Interface edits in an antibody Fv designed against a DUF2508 family protein

The target was a DUF2508 family protein from Bacillota, possibly one domain of it. The site was largely helical, with a short loop, and mixed hydrophobic and charged side chains. All structures and binding effects below were predicted, and none was measured.

Target sequence: MPRKRTLKYDIENKKIIKEIKAAQLEIKHAENFFQFVSDPELVDVAIYDLEAKKSKYSYLIRVAKEKGIKNSLEDCLIESLAK

Starting Fv: VH: QVQLVQSGAEVKKPGSSVKVSCKASGGDFRLSIIGWVRQAPGQGLEWVGSVYLGRGHTNYARKFQGRVTITADKSSNIAYMELTSLRFEDTAVYYCARTDVQTRGKSSSSNNSDLEVWGQGTTVTVSS VL: QSALTQPPSASGSPGQSVTISCTGTYNDVLSFNIDSWYQQHAGKVPKLMIFEVSKRPSGVPDRFSGSKSGNTASLTVSGLQAEDEADYYCSSSLIFGLYVVFGGGTKLTVL

Antibody residues are labelled HC (heavy chain) or LC (light chain) and numbered sequentially along each chain; unlabelled residues belong to the target. Each mutant was built from and compared with the working design, the best so far, which was initially the starting Fv.

1. Changing HC histidine 57 to leucine and HC valine 101 to aspartate gave a mutant that ranked worse. HC His57 (CDR-H2) had rested against Ile47 and Tyr48, and HC Val101 (CDR-H3) against Phe34. The mutant could not be placed reliably, though a charge beside Phe34 was plausibly unfavourable.

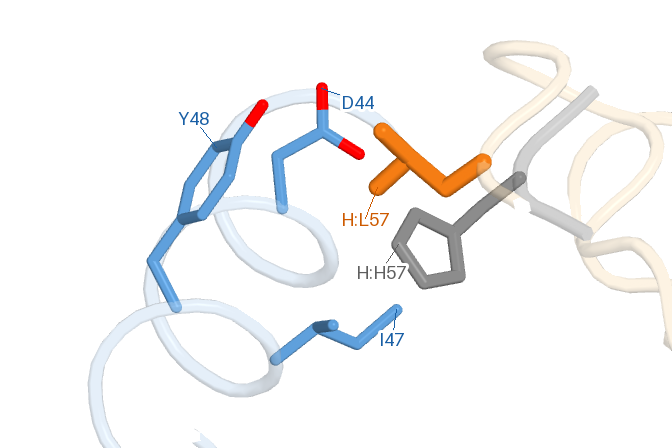
HC histidine 57 to leucine near Asp44, Ile47 and Tyr48, with old side chains gray, new ones orange and target residues blue. The close-ups each come from a single predicted structure, whose polar contacts are dashed; the text counts only contacts that most of the models share.

2. With HC valine 101 to histidine and HC glycine 105 to leucine, the ranking was essentially unchanged. HC His101 kept the Phe34 contact, reached Gln35 and hydrogen-bonded to the backbone of Phe34 and Val37. HC Leu105 met Gln35 and Phe36, where glycine had only grazed Gln35. These added contacts brought no evident gain, and neither edit was kept.

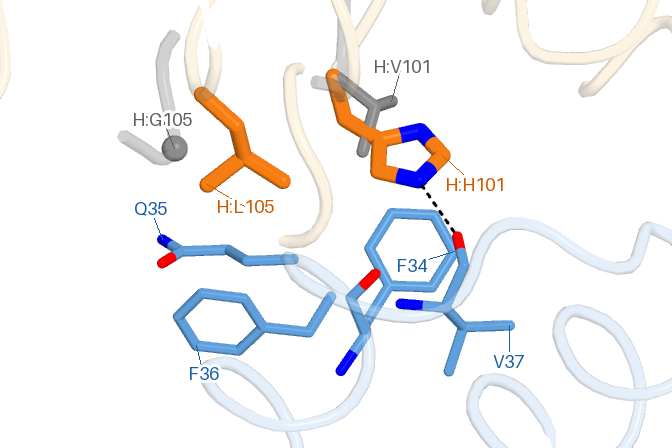
HC valine 101 to histidine and glycine 105 to leucine, beside Phe34, Gln35, Phe36 and Val37.

3. The mutant carrying LC tyrosine 26 to glutamate and LC leucine 94 to methionine ranked worse. LC Tyr26 (CDR-L1) had lain against Leu73, Glu74 and Leu77, with a backbone hydrogen bond to Tyr57; LC Leu94 (CDR-L3) had contacted Lys54. No dependable complex emerged, but glutamate may have been repelled by Glu74.

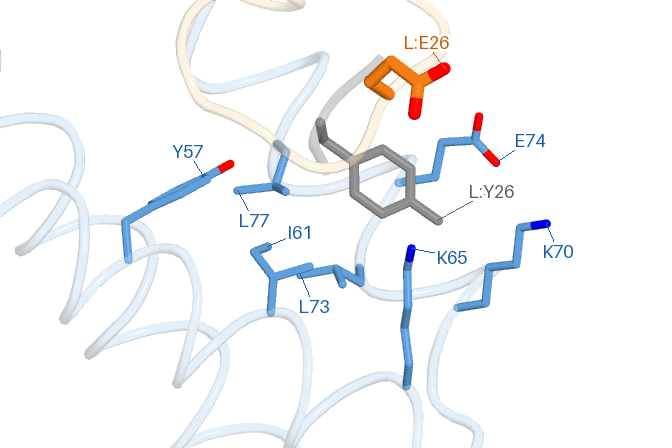
LC tyrosine 26 to glutamate, overlaid on the earlier pose near Tyr57, Leu73, Glu74 and Leu77.

4. LC phenylalanine 32 to leucine with LC isoleucine 95 to alanine ranked better and became the working design. LC Leu32 only skimmed Gln24, Tyr57 and Leu81, which the ring had pressed against. LC Ala95 gave up Ile47 and Leu50 but retained Phe34 and the backbone hydrogen bond to Glu31. Elsewhere, LC contacts with Gln35 and Glu51 diminished, while HC Leu31 gained Ser38 and Pro40, and HC Tyr52 bonded to the Pro40 backbone. Smaller side chains may have let the heavy chain settle closer.

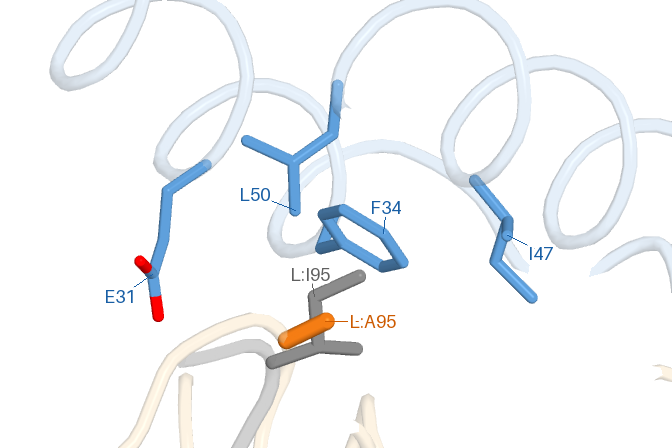
LC isoleucine 95 to alanine among Glu31, Phe34, Ile47 and Leu50.

5. Four edits together, HC lysine 106 to isoleucine, LC tyrosine 26 to tryptophan, LC leucine 32 to isoleucine and LC serine 93 to phenylalanine, ranked worse. Of the replaced residues, only LC Tyr26 had made substantial contact, with Tyr57 and Glu74. The larger rings might have crowded the interface, but the mutant's placement was too uncertain to tell.

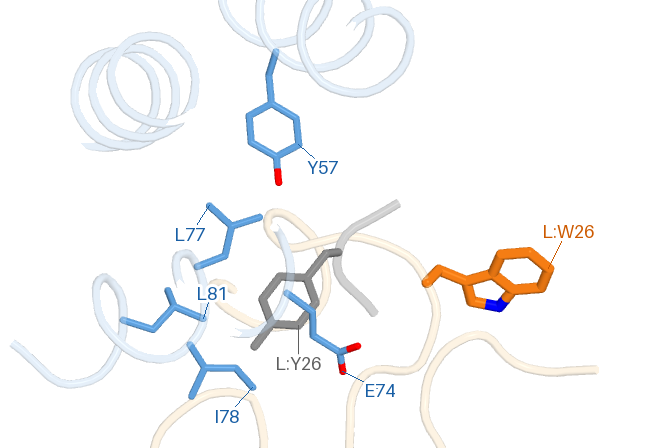
LC tyrosine 26 to tryptophan, overlaid on the earlier pose near Tyr57, Glu74 and Leu77.

6. Combining HC tyrosine 52 to phenylalanine, HC valine 101 to isoleucine, HC arginine 104 to tyrosine and LC valine 29 to threonine ranked better, and all four were carried forward. HC Phe52 traded the Pro40 hydrogen bond for nonpolar contact with that residue, keeping Val43 and Ile47. HC Ile101 extended from Phe34 to Val43, and LC Leu94 gained Leu50. LC Thr29 met Ile27 and Tyr57 as valine had, while HC position 104 remained unengaged. Fuller hydrophobic coverage was a plausible cause, though no edit was isolated.

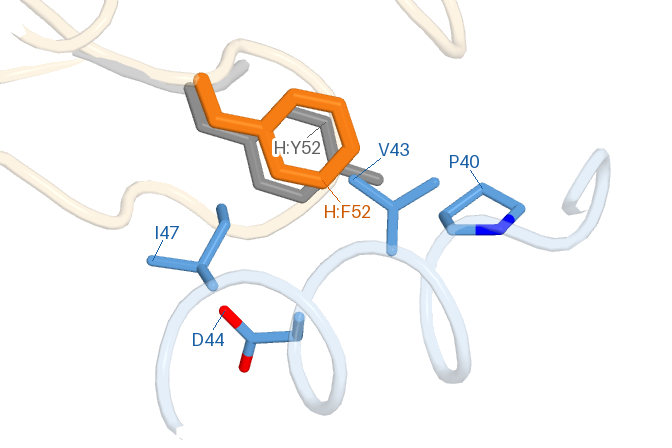
HC tyrosine 52 to phenylalanine beside Pro40, Val43, Asp44 and Ile47.

7. LC leucine 98 to isoleucine and LC tyrosine 99 to tryptophan yielded a better-ranking mutant, which became the working design. In CDR-L3, LC Ile98 added Phe34 to the existing Ile47 contact. LC Trp99 gave up tyrosine's hydrogen bond to Glu51 but spread across Leu50, Glu51 and Lys54, where tyrosine had lain against Lys54 alone. The broader coverage probably outweighed the lost bond.

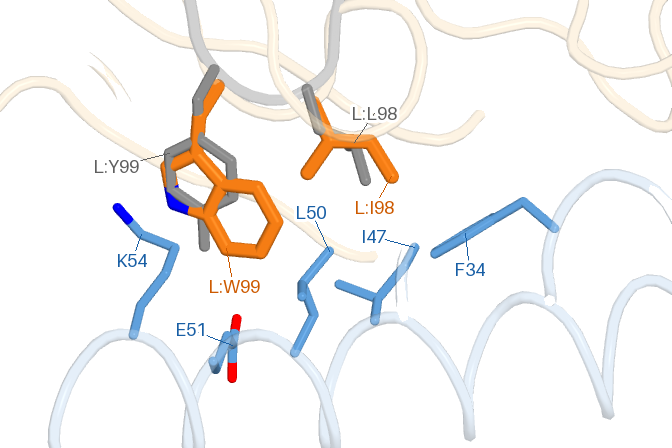
LC leucine 98 to isoleucine and tyrosine 99 to tryptophan, with Phe34, Ile47, Leu50, Glu51 and Lys54.

8. Returning HC phenylalanine 52 to tyrosine, alongside LC aspartate 28 to glutamate, ranked worse. HC Tyr52 regained its Pro40 hydrogen bond and touched Asp44, but it, HC Arg30 and HC Arg55 no longer nestled against Pro40. LC Glu28 exchanged the Lys54 salt bridge for a backbone hydrogen bond to Ser58, and LC Tyr26 lost its bond to Tyr57. The new bonds apparently did not compensate.

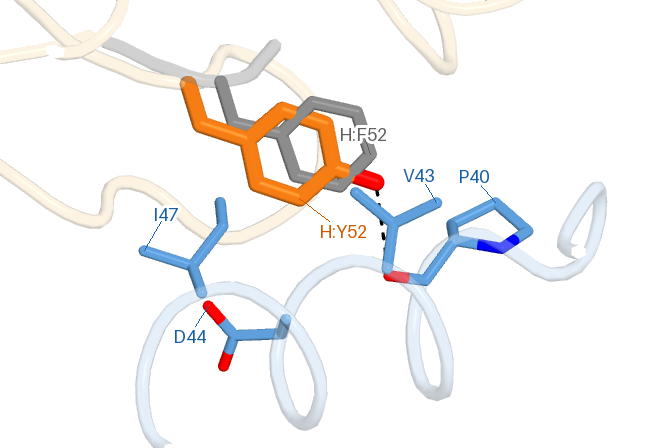
HC phenylalanine 52 to tyrosine near Pro40, Val43, Asp44 and Ile47.

9. A mutant with HC leucine 31 to methionine, HC phenylalanine 52 to arginine, HC arginine 55 to glycine and LC tyrosine 26 to glutamate ranked far worse. HC Met31 shifted from Ser38 to Val37 and Val43, retaining Pro40. HC Arg52 paired with Asp44 but left Ile47, and HC Gly55 forfeited salt bridges to Glu41 and Asp44. LC Glu26 made no lasting contact, and LC links to Lys54 and Lys65 disappeared. Losses across both chains probably contributed.

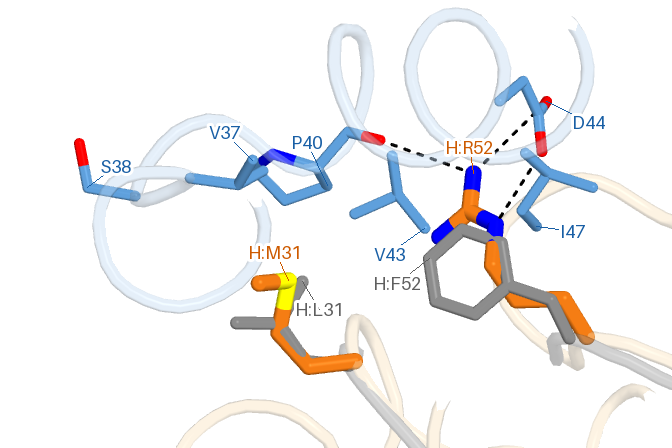
HC phenylalanine 52 to arginine and leucine 31 to methionine, with Val37, Ser38, Pro40, Val43 and Asp44.

10. HC phenylalanine 52 to tyrosine, paired with LC leucine 94 to histidine, ranked far worse. HC Tyr52 again hydrogen-bonded to the Pro40 backbone. LC Leu94 had fitted among Ile27, Glu31, Leu50 and Lys54, whereas histidine offered only a hydrogen bond to Lys54. HC His57 also lost a bond to Asp44. The pocket around LC position 94 seemed to suit an aliphatic side chain.

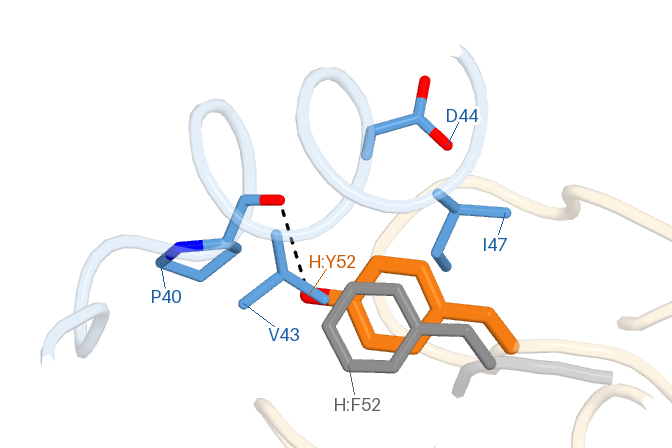
HC phenylalanine 52 to tyrosine, shown with Pro40, Val43, Asp44 and Ile47.

11. After HC histidine 57 to valine and HC asparagine 59 to tyrosine, the ranking was far worse. HC His57 had hydrogen-bonded to Asp44 and Glu51, which valine's side chain cannot do; HC Asn59 had only brushed Ile47 and Glu51. No credible binding arrangement was obtained, so the explanation remained tentative.

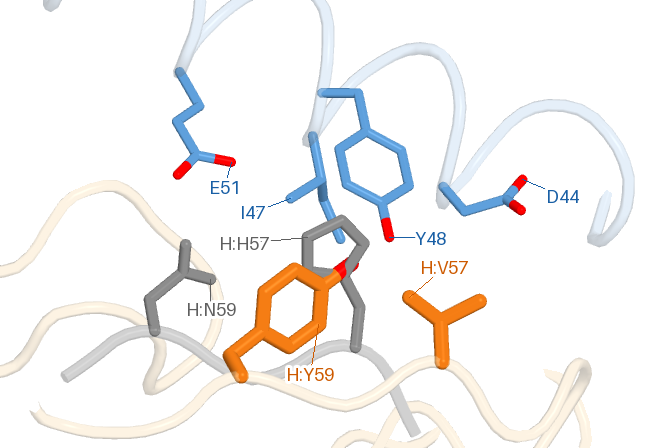
HC histidine 57 to valine and asparagine 59 to tyrosine, near Asp44, Ile47, Tyr48 and Glu51.

12. The pairing of HC glycine 54 to arginine with LC alanine 95 to serine ranked far worse. HC Gly54 had sat at the edge of Pro40, and LC Ala95 against Phe34. The mutant's position was unresolved. Arginine may have strained CDR-H2, or the serine hydroxyl may have suited Phe34 poorly.

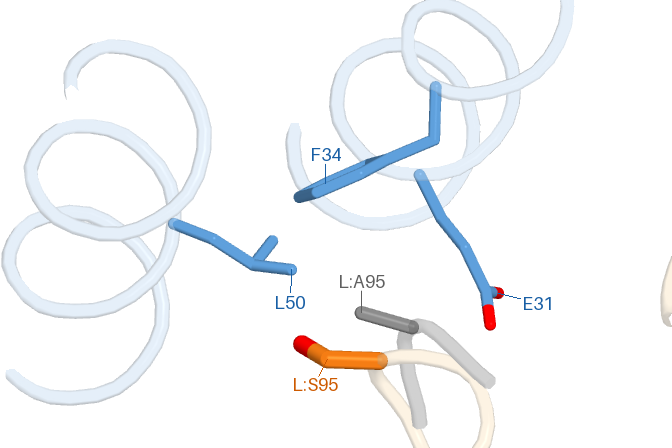
LC alanine 95 to serine, overlaid on the earlier pose beside Glu31, Phe34 and Leu50.

13. HC leucine 31 to threonine plus HC histidine 57 to isoleucine ranked far worse. In CDR-H1, HC Thr31 lost Ser38 and Pro40, and HC Arg30 also left Pro40, although HC Gln102 gained a bond to the Ser38 backbone. HC Ile57 retained Ile47 and Tyr48 without bonding to Asp44 or Glu51, suggesting that hydrophobic contact alone was insufficient there.

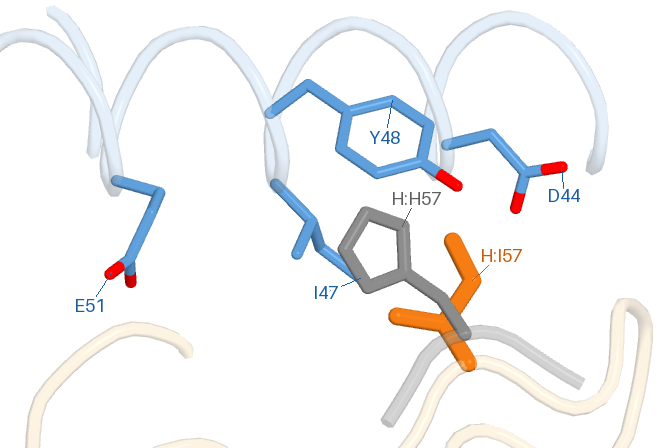
HC histidine 57 to isoleucine among Asp44, Ile47, Tyr48 and Glu51.

14. With HC leucine 31 to tyrosine and HC asparagine 59 to glycine, the mutant ranked worse. HC Tyr31 kept Ser38 and Pro40 and added a bond to the Ser38 backbone, while HC Gly59 lost only marginal contacts. LC Trp99 gained Ile47, but salt bridges to Asp44 and Lys54 vanished, as did the HC Ile101 contact with Phe34. The Fv may have shifted unfavourably.

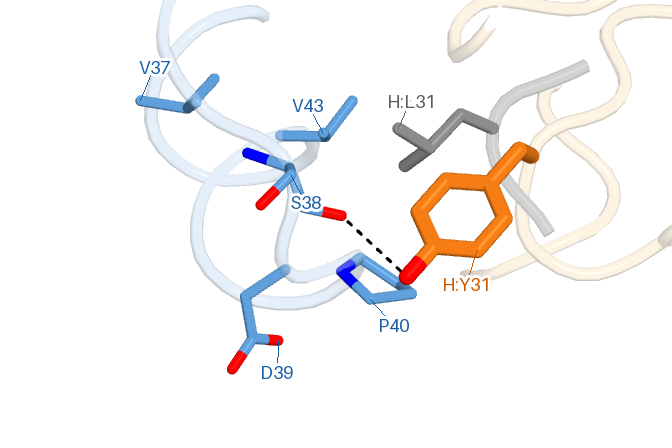
HC leucine 31 to tyrosine beside Val37, Ser38, Asp39 and Pro40.

15. HC arginine 30 to aspartate, with the reversions HC phenylalanine 52 to tyrosine, LC leucine 32 to phenylalanine and LC tryptophan 99 to tyrosine, ranked far worse. The replaced residues had covered surfaces including Pro40, Leu50 and Leu81, and no trustworthy complex was predicted without them. Aspartate near the acidic Asp39 and Glu41 may have added repulsion.

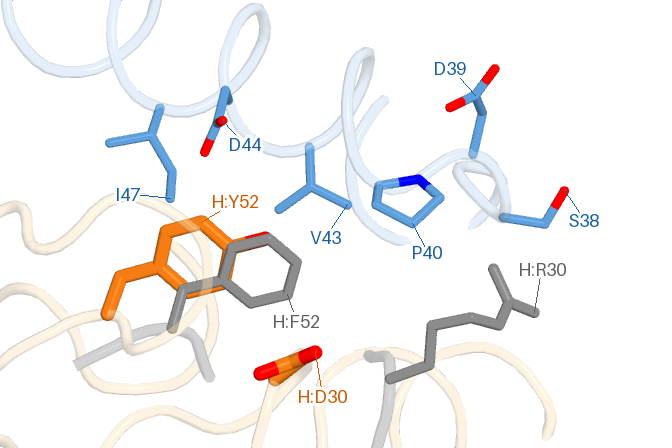
HC phenylalanine 52 to tyrosine and arginine 30 to aspartate, with Asp39, Pro40, Val43 and Ile47.

16. Two conservative edits, LC aspartate 28 to asparagine and LC serine 93 to threonine, ranked far worse. LC Asp28 had formed a salt bridge with Lys54, whereas LC Ser93 had scarcely reached Glu31. Losing the charge was a plausible cause, although the mutant could not be positioned with confidence.

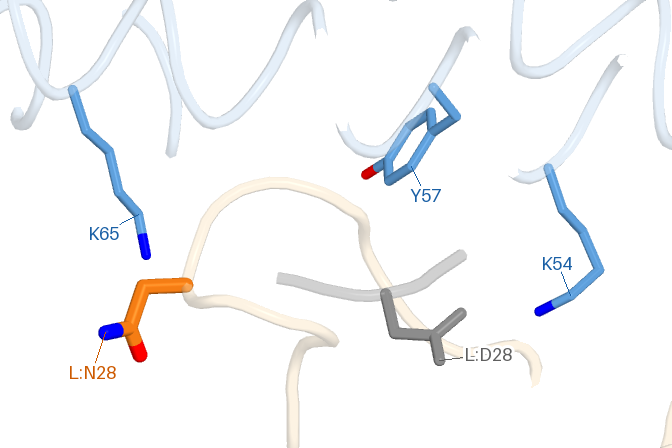
LC aspartate 28 to asparagine, overlaid on the earlier pose near Lys54, Tyr57 and Lys65.

17. LC threonine 29 to valine together with LC alanine 95 to serine ranked far worse. LC Val29 kept Ile27 and Tyr57, so its contacts explained little. LC Ser95 stayed against Phe34 but lost the backbone bond to Glu31. The HC His57 bond to Asp44 and the LC Leu94 contact with Ile27 also disappeared. As in mutant 12, serine was suspect but not isolated.

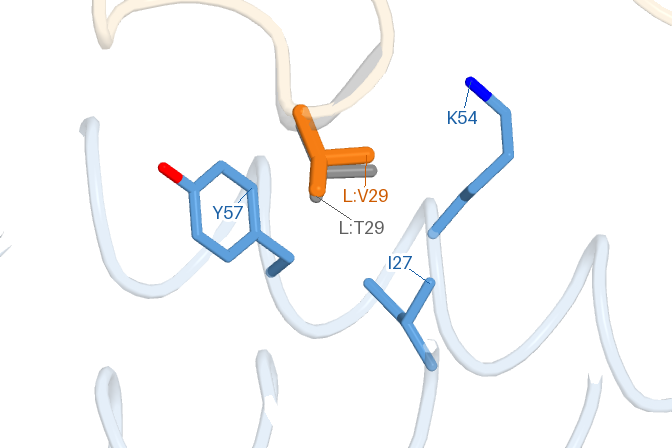
LC threonine 29 to valine beside Ile27, Lys54 and Tyr57.

The best design overall was mutant 7, which also carried the edits of mutants 4 and 6. It ranked far better than the starting Fv, and its predicted interface was moderately confident.

Final Fv: VH: QVQLVQSGAEVKKPGSSVKVSCKASGGDFRLSIIGWVRQAPGQGLEWVGSVFLGRGHTNYARKFQGRVTITADKSSNIAYMELTSLRFEDTAVYYCARTDIQTYGKSSSSNNSDLEVWGQGTTVTVSS VL: QSALTQPPSASGSPGQSVTISCTGTYNDTLSLNIDSWYQQHAGKVPKLMIFEVSKRPSGVPDRFSGSKSGNTASLTVSGLQAEDEADYYCSSSLAFGIWVVFGGGTKLTVL

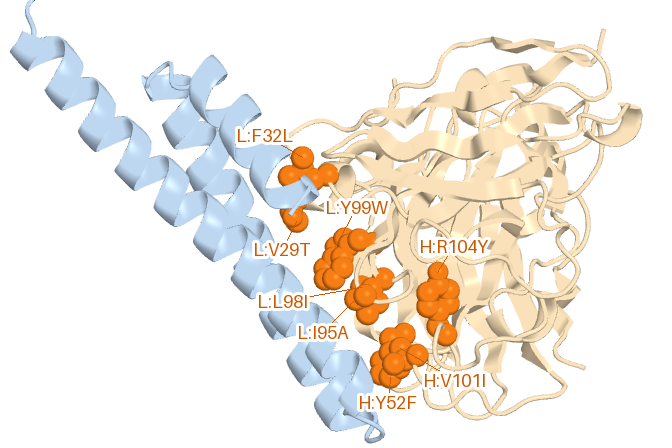
The final complex, with the target pale blue, the Fv pale orange and side chains differing from the start as orange spheres.

Because edits came in groups, preferences at single positions were inferences. The predictions favoured hydrophobic coverage of Phe34, Pro40, Val43, Ile47 and Leu50, supplied by HC Leu31, Phe52 and Ile101 and by LC Leu94, Ile98 and Trp99. Modest side chains appeared to suit LC positions 32 and 95, with leucine against Leu81 and alanine against Phe34. Around this core, they favoured retaining HC Arg55 opposite Glu41 and Asp44, HC His57 bonding to Asp44 and Glu51, LC Asp28 opposite Lys54, and LC Tyr26 against Glu74 and Leu77.

The predictions disfavoured mutants with aliphatic residues at HC position 57, serine at LC position 95, new acidic residues beside acidic or hydrophobic target surface, or broken salt bridges. Trading nonpolar contact for a hydrogen bond, as at HC position 52 and LC position 94, generally accompanied a worse ranking.